# Side-chain swaps in a nanobody against phosphoribosyl-AMP cyclohydrolase

The target is phosphoribosyl-AMP cyclohydrolase: MKPNFSKGLLPAVVIEEGTKEVLMLAYMNEEAYEKTLKTKRTWFYSRSRRSLWNKGETSGHVQHVQSLYLDCDQDAIVVFVKQVGPACHTGEKTCFHYKII

The starting nanobody, numbered sequentially along its chain: QVQLQESGGGLVQAGGSLRLSCTTSGRTSTIHWLSWFRQAPGEEREFVGAINVARGRNDYADSVKGRFTISRDNAKNTFYLQMNSLKTEDTAVYYCAAEAPTPDSSSESWHYWGQGTQVTVSS

The two are predicted to dock like this:
Amino acid sequence: MKPNFSKGLLPAVVIEEGTKEVLMLAYMNEEAYEKTLKTKRTWFYSRSRRSLWNKGETSGHVQHVQSLYLDCDQDAIVVFVKQVGPACHTGEKTCFHYKII
Amino acid sequence: QVQLQESGGGLVQAGGSLRLSCTTSGRTSTIHWLSWFRQAPGEEREFVGAINVARGRNDYADSVKGRFTISRDNAKNTFYLQMNSLKTEDTAVYYCAAEAPTPDSSSESWHYWGQGTQVTVSS
Repeated sequence: MKPNFSKGLLPAVVIEEGTKEVLMLAYMNEEAYEKTLKTKRTWFYSRSRRSLWNKGETSGHVQHVQSLYLDCDQDAIVVFVKQVGPACHTGEKTCFHYKII
Repeated sequence: QVQLQESGGGLVQAGGSLRLSCTTSGRTSTIHWLSWFRQAPGEEREFVGAINVARGRNDYADSVKGRFTISRDNAKNTFYLQMNSLKTEDTAVYYCAAEAPTPDSSSESWHYWGQGTQVTVSS
């Protein structure tokens, strides 16, 4: 079973193993997905740079892949990780730290 | 764009100290993390430590905790790696690196690397 990249990038939701907290959302193309599986480190595709990036490459705040799931239509990805340090470049644990309601 | 230039590397005896500098230029106000990495011959690049630019919070690799300190000169676009109690195992090329968010998304980051500076610790 493989993700369906036929229409472009897929959303990848990154979740902390154990706590189940949602850490961040980013996007993968097929190459980023394959690198993520091979290296057990999260790789994403940057739309603004049009290139791959490895989470934590320059901050050391890397994400070690524990498990990965596709949704029922194979067009979204959930990745469970052991997060080193904060997931957000603001220094917060998660990128979802502004509460609206 | 962000440019990074390391300086201050050299030869030092074990037990000695050395301070590396990372001068940043370009759009430096976008930098959120400034980090140091090192690479010995034949080895993969190793994380040394990082500082959150806005909050001043530091993270260090276990191998350097208590011996290395990252700091910033408030009046300058310069970050420092103070290395004390140096060991021969600290011999490596040291790189500063920066992480800045993209203009369009805070979950995506631009990564910048310096050219590296050699540190050699002799017995």

Every structure and outcome here is a computer prediction, with nothing measured at the bench.

## A97V

Replacing alanine with valine at the base of the nanobody's CDR3 gives a variant that ranks worse than the start. Neither design settles into a reliable position on the target, so no contacts can explain the drop. The start remains the incumbent, the design to beat.

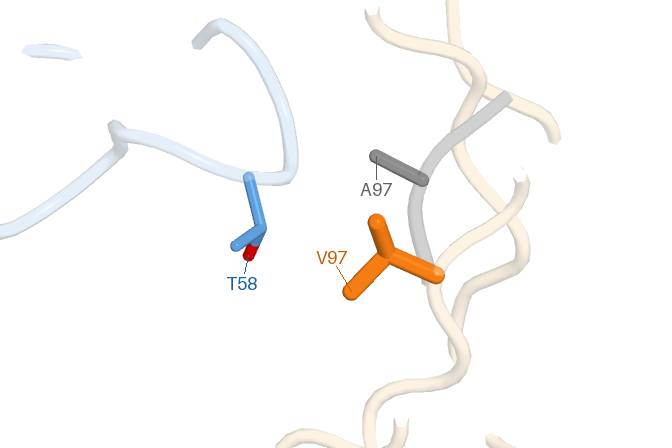
A97V beside target T58, with the old side chain in gray, the new one in orange and the target in blue. Dashes in these pictures mark polar contacts in a single prediction; the text counts only contacts that most of the models share.

## A97H

Histidine at the same position also scores below the incumbent and is dropped. The nanobody's placement is still uncertain. Both replacements are larger than alanine, so space may be tight here.

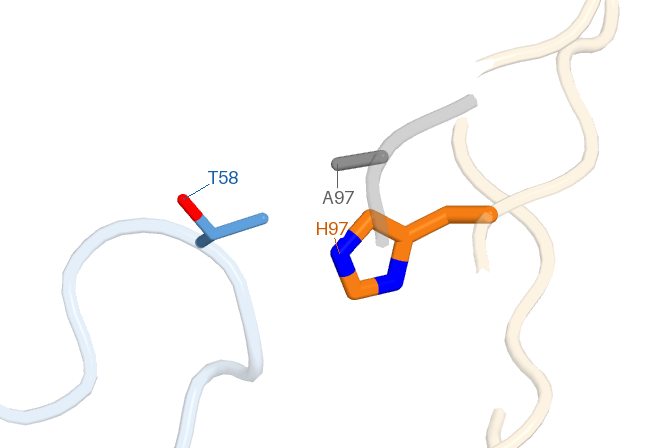
The A97H swap, shown with target T58.

## S106L

Leucine in place of serine, midway along CDR3, leaves the ranking about the same. The added hydrophobic bulk brings no trustworthy binding arrangement to interpret, and serine stays.

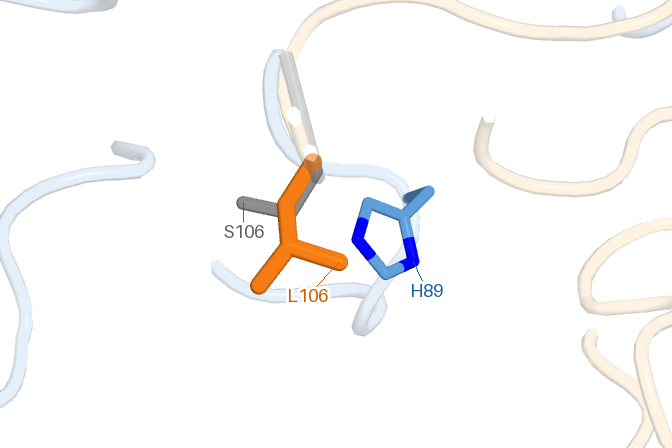
S106L in close-up with target H89.

## H32S

With serine replacing histidine in CDR1, the modelled interface improves. The nanobody now takes up a credible position, with its S32 against target H89. A small side chain may fit where a second histidine ring would crowd the target's, though the uncertain starting structure cannot confirm this. The variant becomes the incumbent.

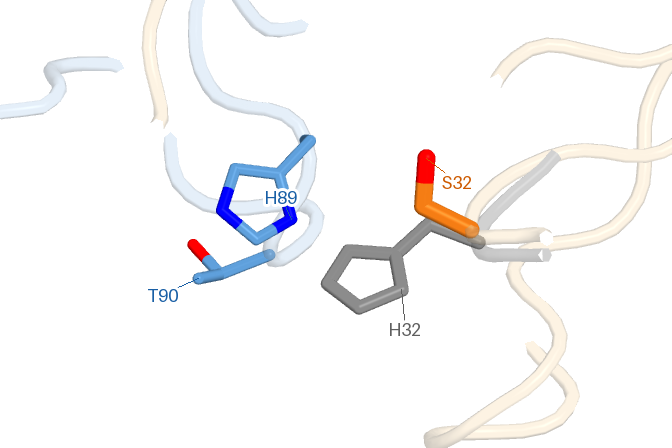
H32S alongside target H89 and T90.

## H111I

Swapping this CDR3 histidine for isoleucine scores far below the incumbent. H111 rests against target E57 and T58 and hydrogen-bonds to T58. With isoleucine, the whole nanobody loses its well-defined placement. The flat, polar ring seems to provide an anchor that a branched hydrocarbon cannot, and it is retained.

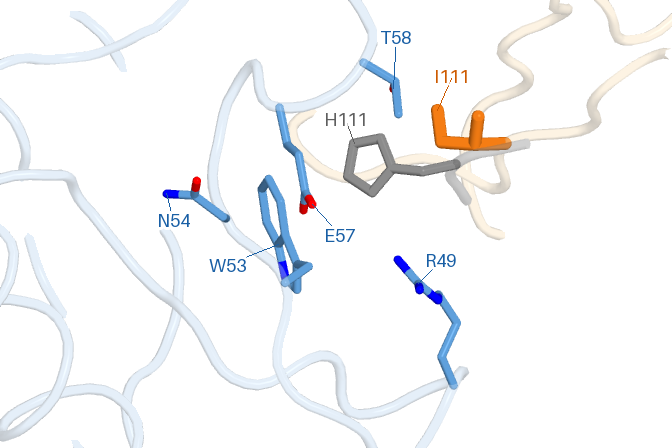
H111I among target R49, W53, N54, E57 and T58.

## R57K

Trading arginine for lysine in CDR2 makes little difference to the ranking. Neither positive side chain holds a lasting contact with the target. Elsewhere, nanobody W33 loses a hydrogen bond to the backbone of target H89, apparently at little cost. The incumbent stands.

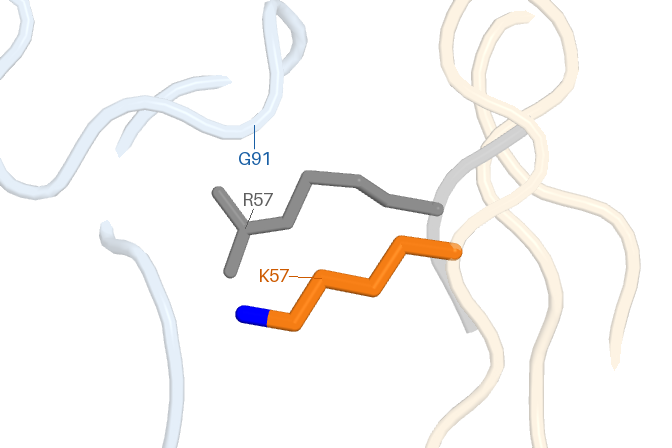
The R57K swap with target G91.

## P101Y

Tyrosine in place of this CDR3 proline ranks far better. Both residues lie against target H89, but contacts shift elsewhere. Nanobody E99 now meets target S59, nanobody S109 meets target W53, and nanobody H111 hydrogen-bonds to the backbone of target N54. Meanwhile, the nanobody gives up W33's bond to the backbone of target H89 and D104's contact with target S48.

Proline restricts the backbone, so removing it may let the loop settle more favorably, while an aromatic ring could offer the target's histidine a broader surface. P101Y joins H32S in the incumbent.

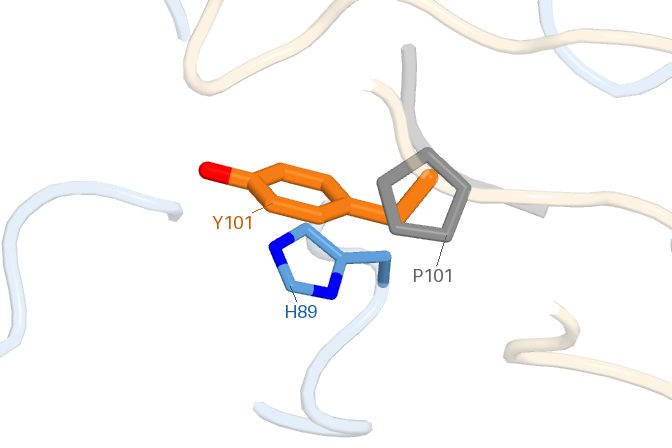
P101Y next to target H89.

## R55L

A leucine for this CDR2 arginine scores about level with the incumbent. R55 forms a salt bridge with target E92, whereas leucine only grazes target T90 and G91. The backbone of nanobody S109 also loses its hydrogen bond to target R49. Attractive as the salt bridge looks, it appears dispensable. With no gain, the swap is set aside.

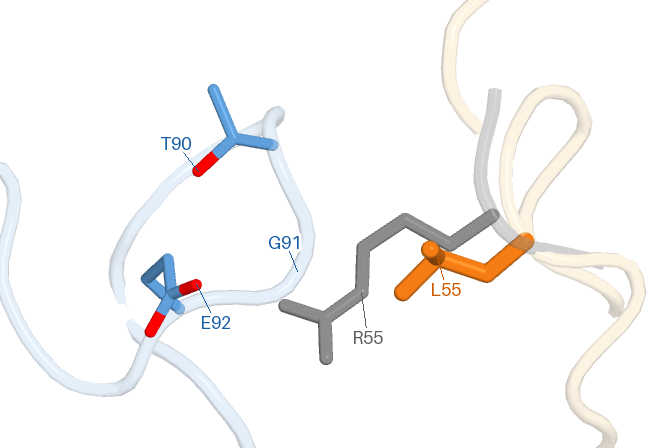
R55L with target T90, G91 and E92.

## S106A

The ranking hardly moves when CDR3's S106 becomes alanine. Serine only brushes target H89, and alanine makes no persistent contact, which suggests the hydroxyl contributes little. The incumbent is unchanged.

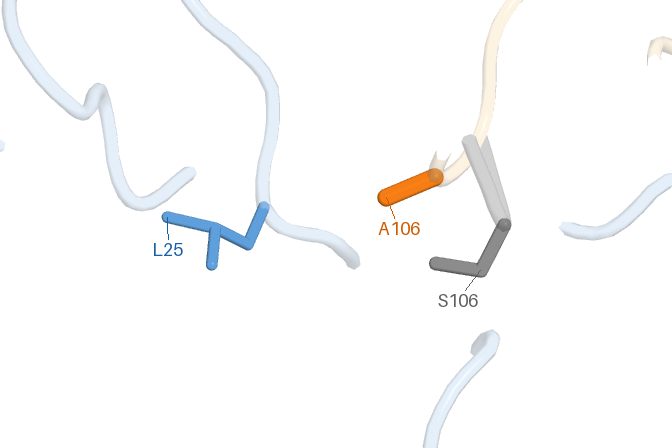
A close view of S106A and target L25.

## E108D

Shortening this CDR3 glutamate to aspartate is roughly neutral. Both acids touch target S46 and hydrogen-bond to it, but only glutamate also reaches target W53. Preserving the polar interaction may be enough. Glutamate stays.

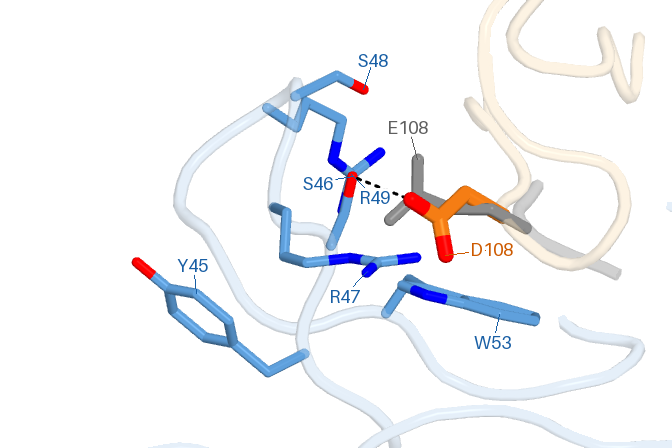
E108D beside target Y45 through R49 and W53.

## A98V

Valine for alanine near the start of CDR3 yields a near tie. Either residue hydrogen-bonds to target T58 through its own backbone, which probably explains why the extra side-chain bulk matters so little. The swap is not kept.

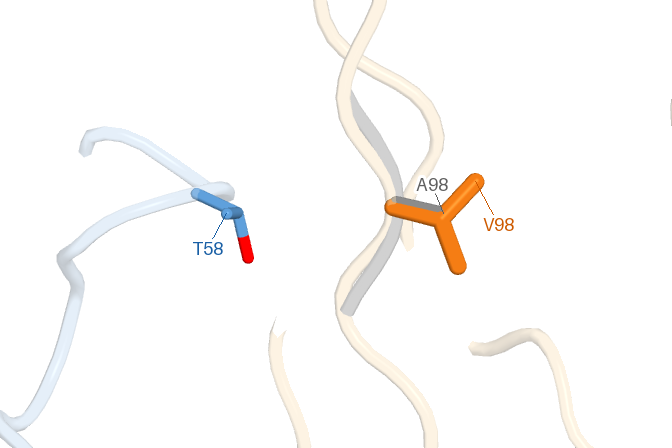
A98V shown with target T58.

## Y112P

When proline replaces the tyrosine at the end of CDR3, the modelled interface deteriorates sharply. Both make only glancing contact with target T58, so the contacts do not account for the fall. Proline lacks a backbone NH and may distort the segment holding the nanobody's neighboring H111. Tyrosine remains.

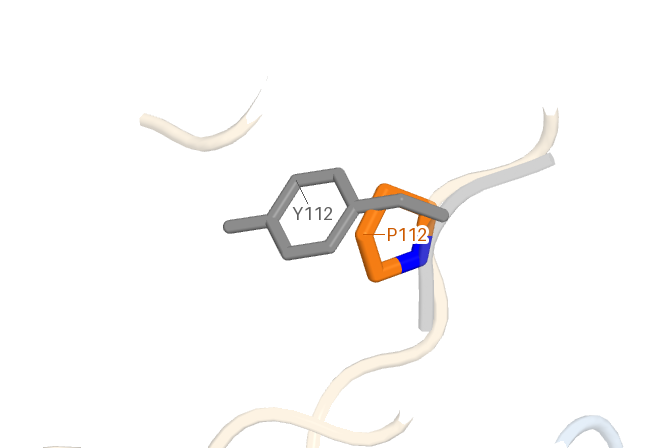
Y112P, with no target residue near enough to draw.

## S109E

Changing this CDR3 serine to glutamate scores above the incumbent. The residue keeps its backbone hydrogen bond to target R49 and its contact with target W53. The longer side chain also lies along target K55, forms a salt bridge with it and hydrogen-bonds to the backbone of target G56.

Nanobody H111 exchanges its hydrogen bonds to target N54 and T58 for one to target E57, and nanobody E99 loses its packing against target S59. Pairing an acid with the lysine plausibly outweighs those losses. S109E is carried forward.

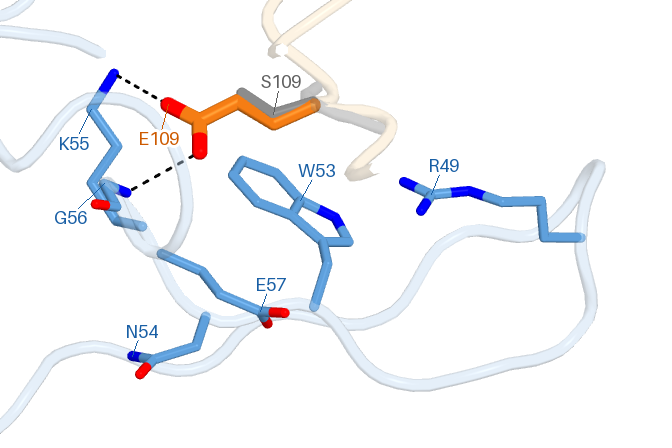
S109E among target R49 and W53 through E57.

## S107E

The same serine-to-glutamate swap at CDR3 position 107 ranks about even. Serine's hydrogen bond to the backbone of target L25 gives way to glutamate's contact with target C95. One interaction may simply offset the other, and the incumbent keeps serine.

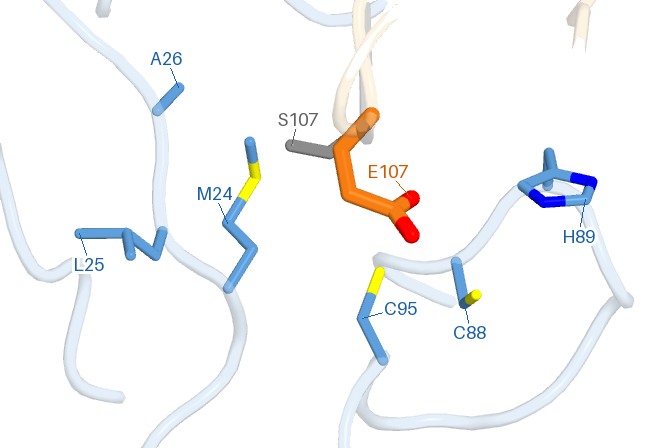
S107E with target M24, L25, A26, C88, H89 and C95.

## Y101P

Putting proline back at nanobody position 101 ranks worse. Either residue still sits against target H89, so that contact alone does not explain the difference. The result agrees with the earlier preference for tyrosine, whether that comes from its ring or its freer backbone. Y101 stays.

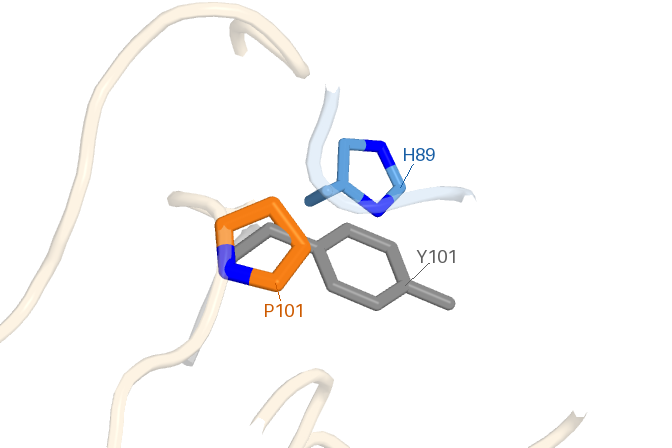
The Y101P swap beside target H89.

## W110E

The modelled interface improves when this CDR3 tryptophan becomes glutamate. Both side chains press against target R49, and nanobody E99 regains its packing against target S59. An acid probably suits the positively charged arginine better than a bulky aromatic does, although no salt bridge appears. This variant takes over as the incumbent.

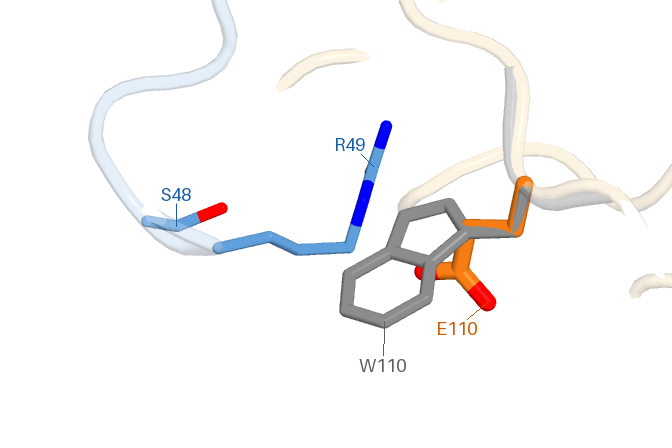
W110E alongside target S48 and R49.

## H111Q

Glutamine at nanobody position 111 scores below the incumbent. Histidine nestles against target W53, E57 and T58, with a hydrogen bond to E57. Glutamine still touches E57 and T58, but loses W53 and bonds to the backbone of target N54 instead. Together with the isoleucine result, this suggests the site favors ring shape as well as polarity. Histidine is kept.

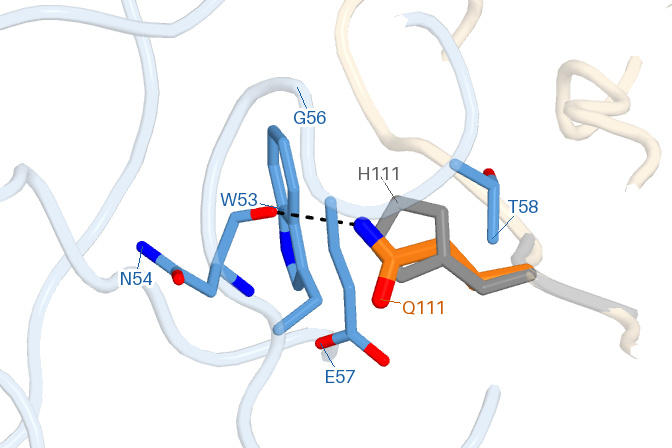
H111Q with target W53, N54, G56, E57 and T58.

## E108L

With leucine replacing CDR3's E108, the modelled interface deteriorates. Leucine maintains contact with target S46 and W53 and adds target R49, but cannot make glutamate's hydrogen bond to S46. Nanobody E99 also loses its packing against target S59, and nanobody E109 its backbone bond to target R49. Since aspartate is tolerated, an acidic hydrogen-bond acceptor seems more useful here than hydrophobic surface. The swap is discarded.

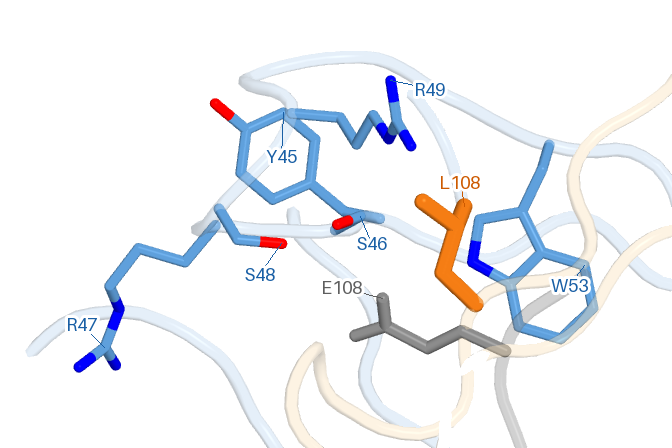
E108L beside target Y45 through R49 and W53.

## The final design: H32S+P101Y+S109E+W110E

The best design overall ranks far better than the start, and its interface is predicted with confidence.

Its sequence is: QVQLQESGGGLVQAGGSLRLSCTTSGRTSTISWLSWFRQAPGEEREFVGAINVARGRNDYADSVKGRFTISRDNAKNTFYLQMNSLKTEDTAVYYCAAEAYTPDSSSEEEHYWGQGTQVTVSS

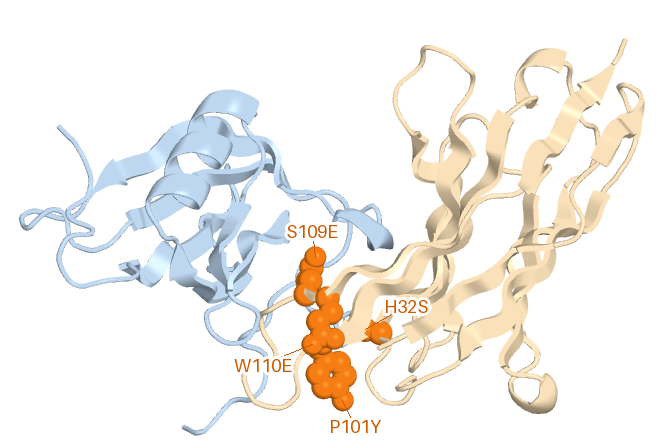
The final complex, with the target in pale blue, the nanobody in pale orange and the side chains that differ from the start as orange spheres.

## What this target wants from a binder

The predictions favor an acidic stretch of CDR3 in which each side chain has a partner. Nanobody E108 hydrogen-bonds to target S46, E109 pairs with target K55, and E110 lies against target R49. Placement seems to matter, since another glutamate at 107 adds nothing. Next to this stretch, histidine is the preferred residue tried at 111, where it meets target W53, E57 and T58.

Around target H89, the favored combination is a small serine at nanobody position 32 and an aromatic tyrosine at 101. Target T58 is another hub, contacted by nanobody S35, A97 and A98 and by framework residues F37 and W113. Nanobody W33 and F47 add aromatic packing around target S59. Of these supporting positions, only 97 and 98 are tested by swaps.

The swaps tried at nanobody positions 55, 57, 98 and 106 make little difference. The changes to avoid, as far as the predictions go, are proline at 101 or 112, isoleucine or glutamine at 111, leucine in place of the acid at 108, and probably anything bulkier than alanine at 97.